Antibody Fv variants against a bacterial NIPSNAP domain-containing protein

The target is a NIPSNAP domain-containing protein from bacteria.

Target sequence: MIYDHRTYTCRPGTIRKHLTLYGEHGFDVQRRHLGEPIVYGAVETGDVNSYVHIWCYDDAADRAARRAALAADPEWQVYLKRSAEAGYLVSQVNQLLAPVPFFTPKRG

Starting Fv, with heavy chain (HC) and light chain (LC) each numbered sequentially: VH: QVQLVQSGAEVKKPGASVKVSCKASGYTSTDYAIHWVRQAPGQGLEWMGRIYIDEPFAKYAPRLQDRVTMTRDTSTSTVYMELSSLRSEDTAVYYCARLQNLDPNYWGQGTTVTVSS VL: DVVMTQSPLSLPVTLGQPASISCKSSQSFLSSVIPIPINWFQQRPGQSPRRLIYEVSTRDSGVPDRFSGSGSGTDFTLKISRVEAEDVGVYYCMQSVQKPYTFGQGTRLEIK

Here is the predicted structure of the unmutated complex.
Amino acid sequence: MIYDHRTYTCRPGTIRKHLTLYGEHGFDVQRRHLGEPIVYGAVETGDVNSYVHIWCYDDAADRAARRAALAADPEWQVYLKRSAEAGYLVSQVNQLLAPVPFFTPKRG
Amino acid sequence: QVQLVQSGAEVKKPGASVKVSCKASGYTSTDYAIHWVRQAPGQGLEWMGRIYIDEPFAKYAPRLQDRVTMTRDTSTSTVYMELSSLRSEDTAVYYCARLQNLDPNYWGQGTTVTVSS
Amino acid sequence: DVVMTQSPLSLPVTLGQPASISCKSSQSFLSSVIPIPINWFQQRPGQSPRRLIYEVSTRDSGVPDRFSGSGSGTDFTLKISRVEAEDVGVYYCMQSVQKPYTFGQGTRLEIK
Repeated sequence: MIYDHRTYTCRPGTIRKHLTLYGEHGFDVQRRHLGEPIVYGAVETGDVNSYVHIWCYDDAADRAARRAALAADPEWQVYLKRSAEAGYLVSQVNQLLAPVPFFTPKRG
Repeated sequence: QVQLVQSGAEVKKPGASVKVSCKASGYTSTDYAIHWVRQAPGQGLEWMGRIYIDEPFAKYAPRLQDRVTMTRDTSTSTVYMELSSLRSEDTAVYYCARLQNLDPNYWGQGTTVTVSS
Repeated sequence: DVVMTQSPLSLPVTLGQPASISCKSSQSFLSSVIPIPINWFQQRPGQSPRRLIYEVSTRDSGVPDRFSGSGSGTDFTLKISRVEAEDVGVYYCMQSVQKPYTFGQGTRLEIK
């Protein structure tokens, strides 16, 4: 099991517009392929133009397969086109995490 | 000025299908959703689903997803809502609307669909 | 599905008097970052609906300032400070937080 912890940063003043765009066009298709995210939240302190989402996979092969299926989905491709045209996102960072043996996250 | 113009009234028998059109005019943007909302006689509003004119992917209310299909013709700026296996409780006025939060809100004139046995 | 419950369902009002319509959601909508998409619509007799308020409290363009919206959590309110004859109709709240989008049952505003 691995976690993919992702931090996305928007241009100041655009995070609400971006999350509206994502919720309308991207979340359903991403969830269909990747499953329920463990965490999805906007940063309230610090870099307040960022949001965090964390996905869970069985292993690296599972992550590669699910991300490939997502990338091939025409609905996801439409979201990516709309996101690129809007220009709200300025950066994306991810970290792959190994789970610790004393904790199993719950689905929300 | 933006207008949404719907097709005319329909009378159907139970078990039939109906297809209502909604044509957008007044500007050429296709990056907004067209929503379908119906209103049974003397009753409130029910959201049926939405589709973007430039995309084939619709989202439907779960109660209707097995009977409703939304399609579009981007070249004519027209969307269609088709409801199959009609029942008497489907008798309603059917509206198309643009329901975007930050943009002006536009509604079609409504299309009366009557299902009588 | 999120259920939106309006009260009262019938609201007779004397011209020039205030009116208040309540809308309660079956799920709490709390926002610290993103505006809550709670909308209010007016449907005059024989007409299509029209939006009055979006994002709880923001008036749509061309809507008179006698209309105001407020609320948070599960409780949302539309107020008309002074009812005019043109305000006769049915008022609906709607949530567009989660699909399917859902409306309240409607409140019929009438002049006594």

All structures and binding outcomes here are computational predictions, and none has been measured.

The first variant is HC D31->S, in CDR-H1, where the aspartate only grazes target R82. It underperforms the starting design in silico, so the start remains the incumbent. The variant has no reliable pose from which to read the serine's contacts. Losing a weak electrostatic attraction to the arginine may account for the result.

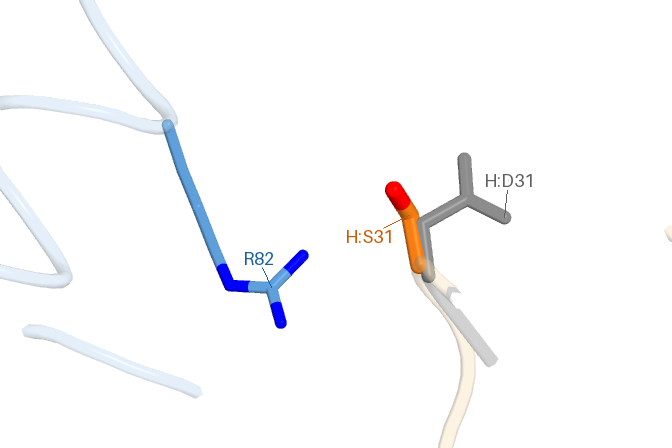
HC D31->S laid onto the earlier design's pose near target R82, with the old side chain in gray, the new one in orange and the target in blue. Only one of the repeated predictions is pictured each time, with dashes for its possible hydrogen bonds; the description keeps to bonds found in a majority of the models.

HC D54->W + HC K59->H replaces two charged residues in CDR-H2. HC D54 forms a salt bridge with target R82, while HC K59 pairs with target D28 and E75 and lies near the like charge of target R32. The variant is predicted to bind worse and is dropped. Neither new side chain can be placed with confidence. Loss of the salt bridges and the bulk of tryptophan are both plausible causes, but this variant cannot separate the two changes.

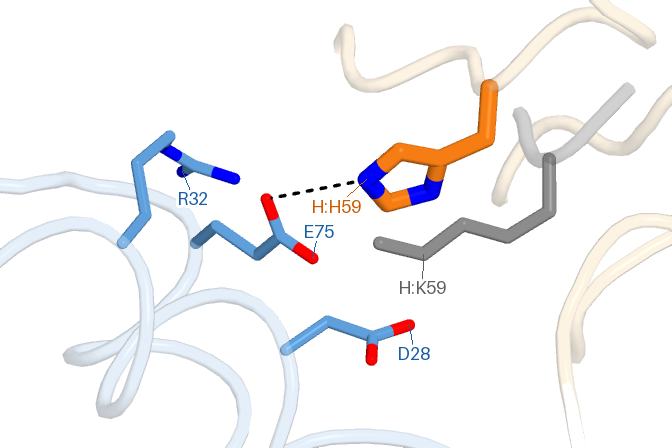
HC K59->H with target D28, R32 and E75.

HC Y52->D removes a CDR-H2 tyrosine that both hydrogen-bonds to and rests against target E24 and H25. It is inferior by the score, and the tyrosine stays. No dependable pose emerges. Aspartate lacks the ring's reach and packing surface, and it probably brings an unwelcome negative charge toward target E24.

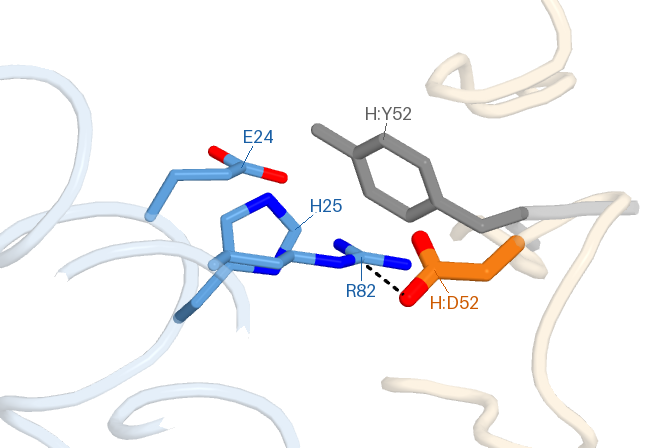
HC Y52->D with target E24, H25 and R82.

HC D54->T exchanges the aspartate paired with target R82 for a neutral, polar residue of similar size. The change is predicted to be neutral, and the incumbent keeps its aspartate. Threonine makes a hydrogen bond to the same arginine in place of the salt bridge. This suggests that a short polar partner is enough here, with or without a formal charge.

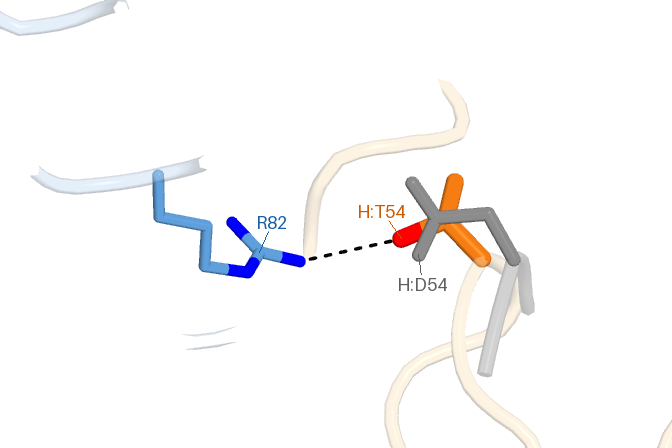
HC D54->T beside target R82.

In CDR-L3, LC Y101->I replaces a tyrosine that has only marginal contact with target E24. The variant underperforms in silico and is set aside. Its placement on the target is uncertain, and so faint an original contact does not explain the loss. The tyrosine may help support the neighboring loops.

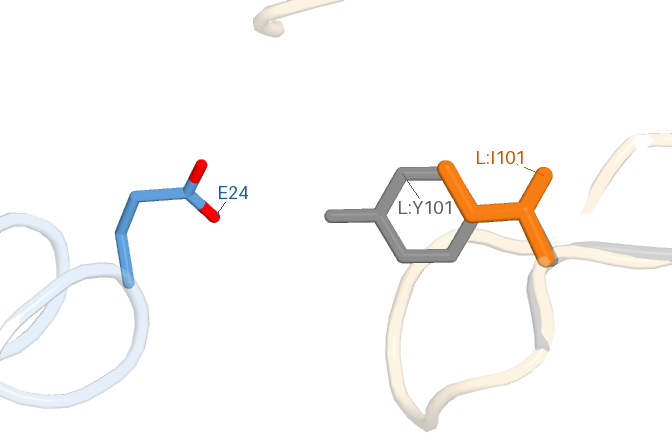
LC Y101->I laid onto the earlier design's pose near target E24.

HC K59->A truncates the lysine that forms salt bridges with target D28 and E75 close to target R32. Binding is predicted to be worse, so the lysine is retained. There is no trustworthy pose for the alanine variant. In this background, the lysine's attraction to the target's acids seems to be worth more than relief from any repulsion by the arginine.

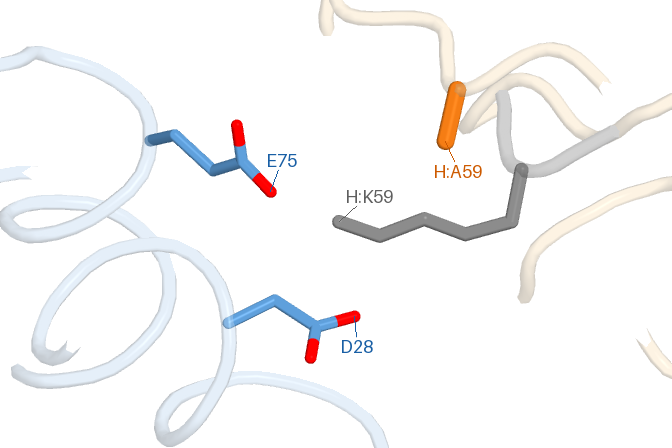
HC K59->A with target D28 and E75.

HC D54->E keeps the charge that pairs with target R82 and lengthens the side chain by one methylene. By the score it is inferior to the incumbent, which stands. The glutamate's contacts cannot be assigned reliably. Since threonine is tolerated and glutamate is not, length appears to matter more than charge at this position.

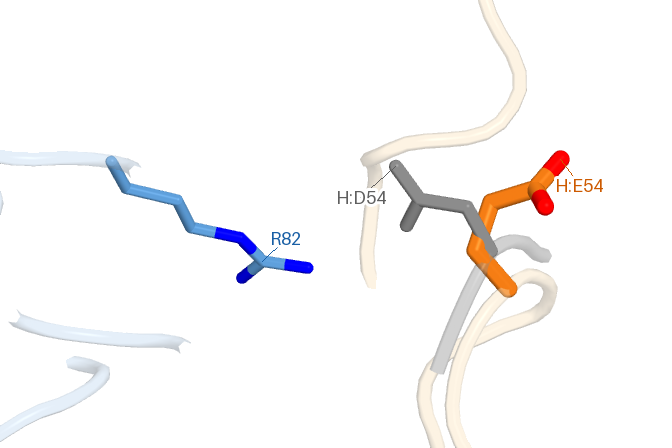
HC D54->E beside target R82.

HC Y52->E puts a longer acid in place of the tyrosine that packs against and hydrogen-bonds to target E24 and H25. The change is predicted to be deleterious and is not kept. As with aspartate, the complex has no well-defined pose. Extra reach evidently does not compensate for the missing ring, the added negative charge near target E24, or both.

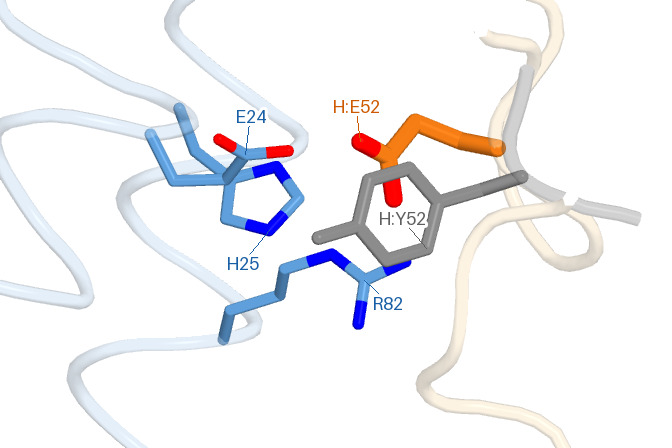
HC Y52->E laid onto the earlier design's pose with target E24, H25 and R82.

HC A33->D introduces an acid in CDR-H1, where alanine makes no consistent contact with the target. This variant is predicted to bind better and becomes the incumbent. The aspartate forms a salt bridge with target R82, and contacts shift elsewhere. HC L102 now lies against target T20, LC E55 pairs with target R16, and LC K99 hydrogen-bonds to the backbone of target E24. HC R50 gives up its hydrogen bond to that backbone, and HC Y52 loses its hydrogen bond and packing with target E24. The new charge pair probably helps both directly and by settling the Fv into a somewhat different position.

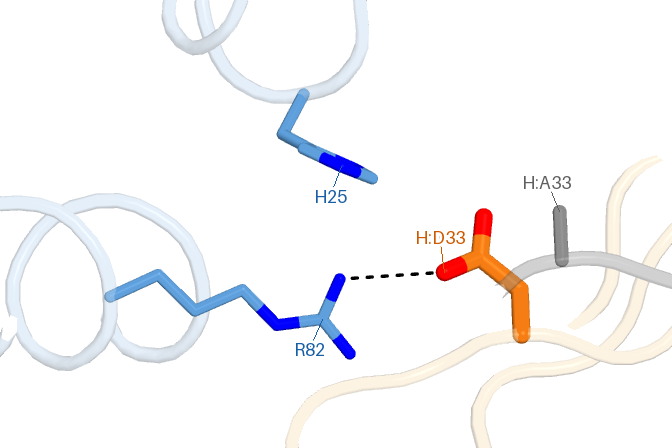
HC A33->D with target H25 and R82.

LC E55->H, in CDR-L2, replaces the glutamate that now forms a salt bridge with target R16. It underperforms the incumbent in silico, and the glutamate stays. Histidine merely brushes target T20. HC R50 recovers its hydrogen bond to the backbone of target E24, and LC V33 gains a backbone hydrogen bond to target R16 and packing against target E44. These gains apparently fail to offset the removal of an acid near the target's arginine.

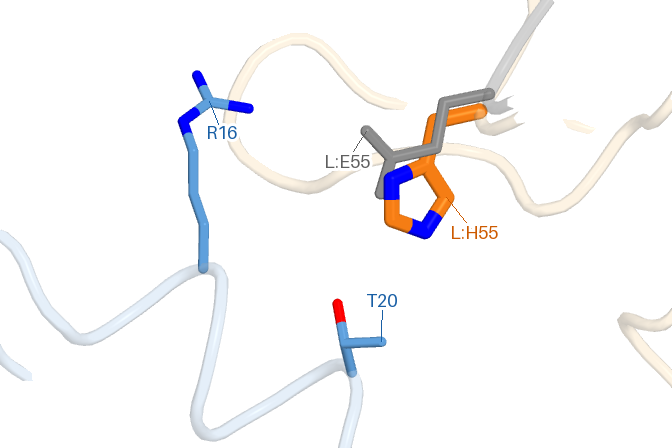
LC E55->H with target R16 and T20.

HC F57->V trades a CDR-H2 aromatic ring that rests on target P74 for a small branched side chain. The result is superior by the score and is carried forward with HC D33. Valine contacts both target P74 and E75. HC Y52 gains packing against target H25 and the backbone of LC V33 hydrogen-bonds to target R16, although the salt bridge from LC E55 to that arginine is lost. A more compact hydrophobic residue may let the loop sit more closely on this target helix.

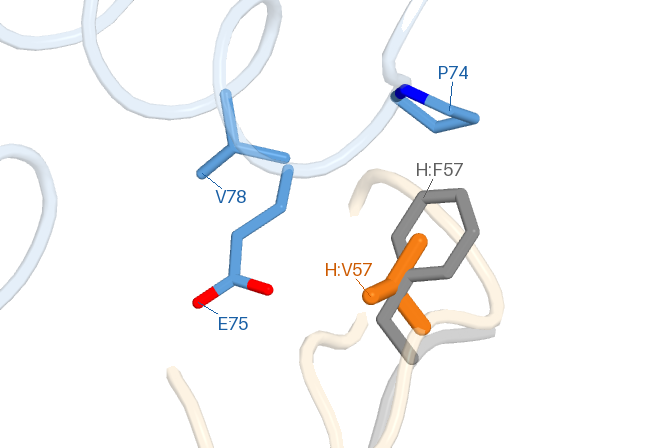
HC F57->V with target P74, E75 and V78.

HC D33->W places a large aromatic residue where the aspartate pairs with target R82. The variant is predicted to bind far worse, leaving the incumbent unchanged. It cannot be positioned on the target with any certainty. The change removes the charge pair, and the indole is probably too bulky for a site that accommodates alanine and aspartate.

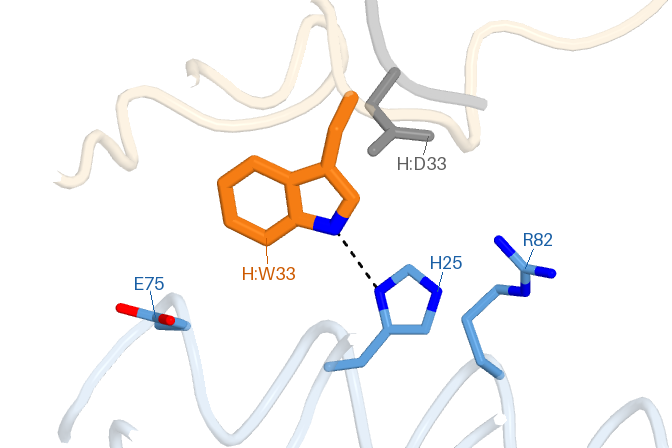
HC D33->W with target H25, E75 and R82.

HC Y52->R + HC Q100->E alters CDR-H2 and CDR-H3 together. In the incumbent, the tyrosine hydrogen-bonds to target H25 and packs among target H25, V78 and R82, while the glutamine only skims target E24 and R82. The pair is far inferior by the score and is discarded. No reliable pose is available. An arginine near target R82 and a glutamate near target E24 could each be repelled, and the ring's packing is gone, but the loss cannot be assigned to either change alone.

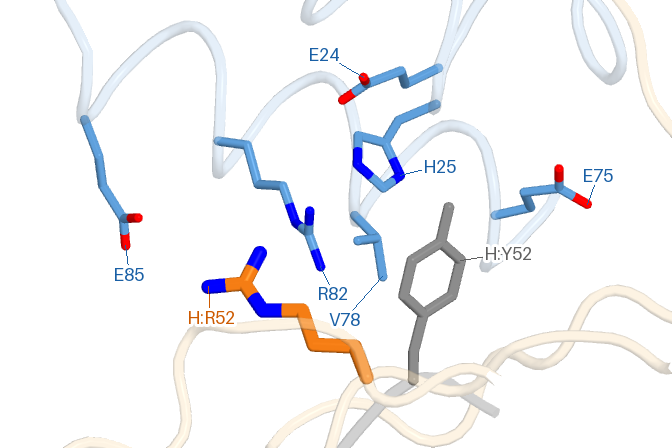
HC Y52->R with target E24, H25, E75, V78, R82 and E85.

HC D31->S comes up again, now in an incumbent carrying HC D33 and V57. Here HC D31 sits close to the like charge of target E85. The change is predicted to be beneficial and joins the incumbent. Serine packs against target R82 and hydrogen-bonds to target E85, so a likely repulsion gives way to a favorable polar contact. The same change underperforms in the starting design, which suggests that the intervening changes have altered what this position faces.

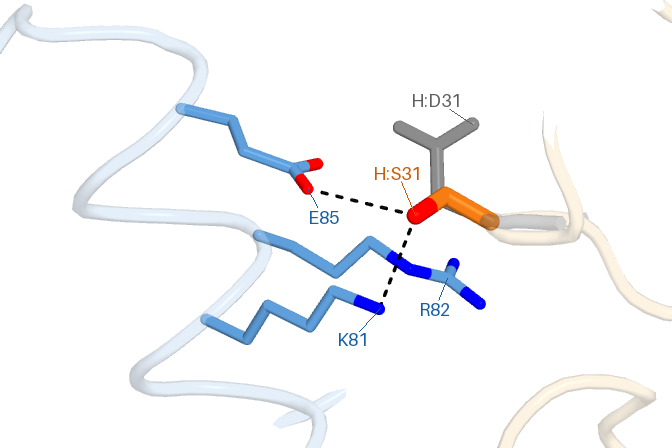
HC D31->S with target K81, R82 and E85.

HC D33->E + HC Q100->S lengthens the CDR-H1 acid and shortens a CDR-H3 side chain. By this stage the aspartate makes only glancing contact with target H25 and R82, as does the glutamine with target E24, H25 and R82. The variant outperforms the incumbent in silico by a wide margin, and both changes are kept. HC E33 lies against target H25, HC S100 hydrogen-bonds to target E24, and HC L102 gains packing on target L21. A closer fit along this helix seems to outweigh the proximity of HC E33 to the negative charge of target E24. Neither change is tested alone, so the credit belongs to the pair.

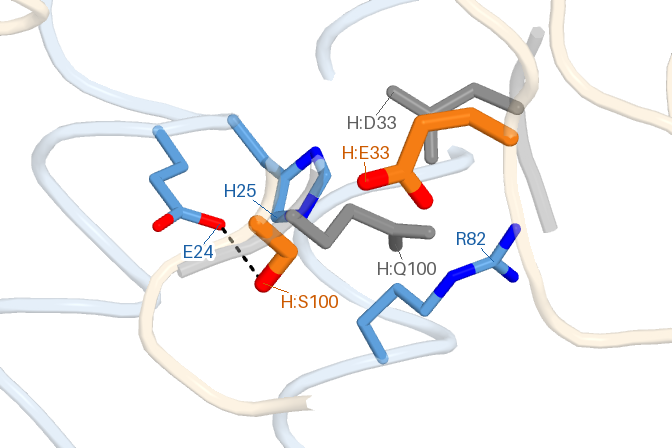
HC D33->E + HC Q100->S with target E24, H25 and R82.

HC S31->N substitutes an amide for the serine that touches target R82 and hydrogen-bonds to target E85. Predicted binding is about the same, and serine is retained. Asparagine makes the same contacts, so either small, neutral polar residue appears to serve in this background.

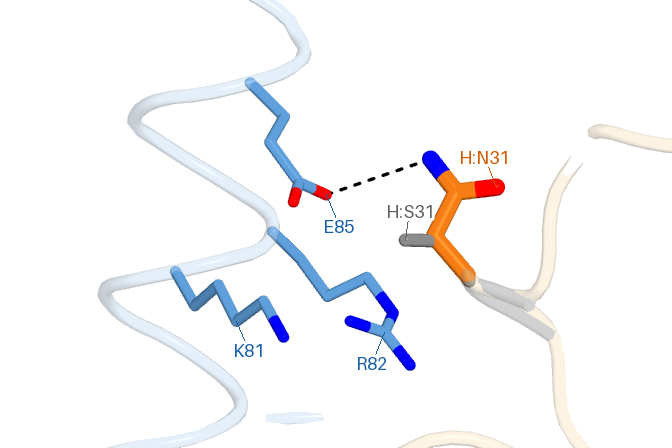
HC S31->N with target K81, R82 and E85.

The best design overall is HC D31->S + HC A33->E + HC F57->V + HC Q100->S, with the LC unchanged. It is predicted to bind far better than the start, and its interface is modelled with confidence.

Final sequence: VH: QVQLVQSGAEVKKPGASVKVSCKASGYTSTSYEIHWVRQAPGQGLEWMGRIYIDEPVAKYAPRLQDRVTMTRDTSTSTVYMELSSLRSEDTAVYYCARLSNLDPNYWGQGTTVTVSS VL: DVVMTQSPLSLPVTLGQPASISCKSSQSFLSSVIPIPINWFQQRPGQSPRRLIYEVSTRDSGVPDRFSGSGSGTDFTLKISRVEAEDVGVYYCMQSVQKPYTFGQGTRLEIK

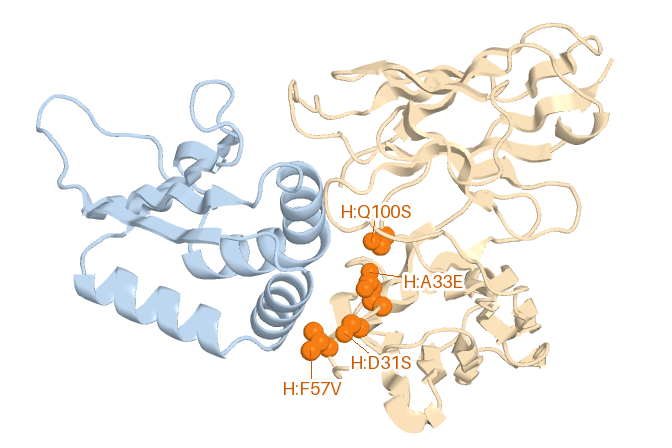
The whole final complex, with the target in pale blue, the Fv in pale orange and side chains that differ from the start as orange spheres.

The predictions favor a binder whose HC fits closely against two helical stretches of the target. Along target K17 to H25, hydrophobic HC L102 covers K17, T20 and L21, small polar HC S100 and the backbone of HC N101 hydrogen-bond to target E24, and HC E33 rests on target H25. Aromatic HC Y52 links target H25 to target V78 and R82 on the other stretch. There, the preferred residues are a compact hydrophobe at HC 57, a small neutral polar residue at HC 31 facing target E85, and a short polar or acidic one at HC 54. Salt bridges join HC D54 to target K81 and R82, HC E55 to target K81, and HC R50 to target E75.

The LC completes the modelled interface through positions that are not varied. Nonpolar LC I34 and P35 lie against target R16, with I34 also reaching target L19 and A42. LC S32 and V33 meet target E44, and LC K99 pairs with target D28.

The predictions disfavor acids at HC 52, tryptophan at HC 33, glutamate at HC 54 and, once it lies near target E85, aspartate at HC 31. They also favor leaving HC K59, LC E55 and LC Y101 in place, although that evidence comes from earlier backgrounds and the final contacts do not explain it.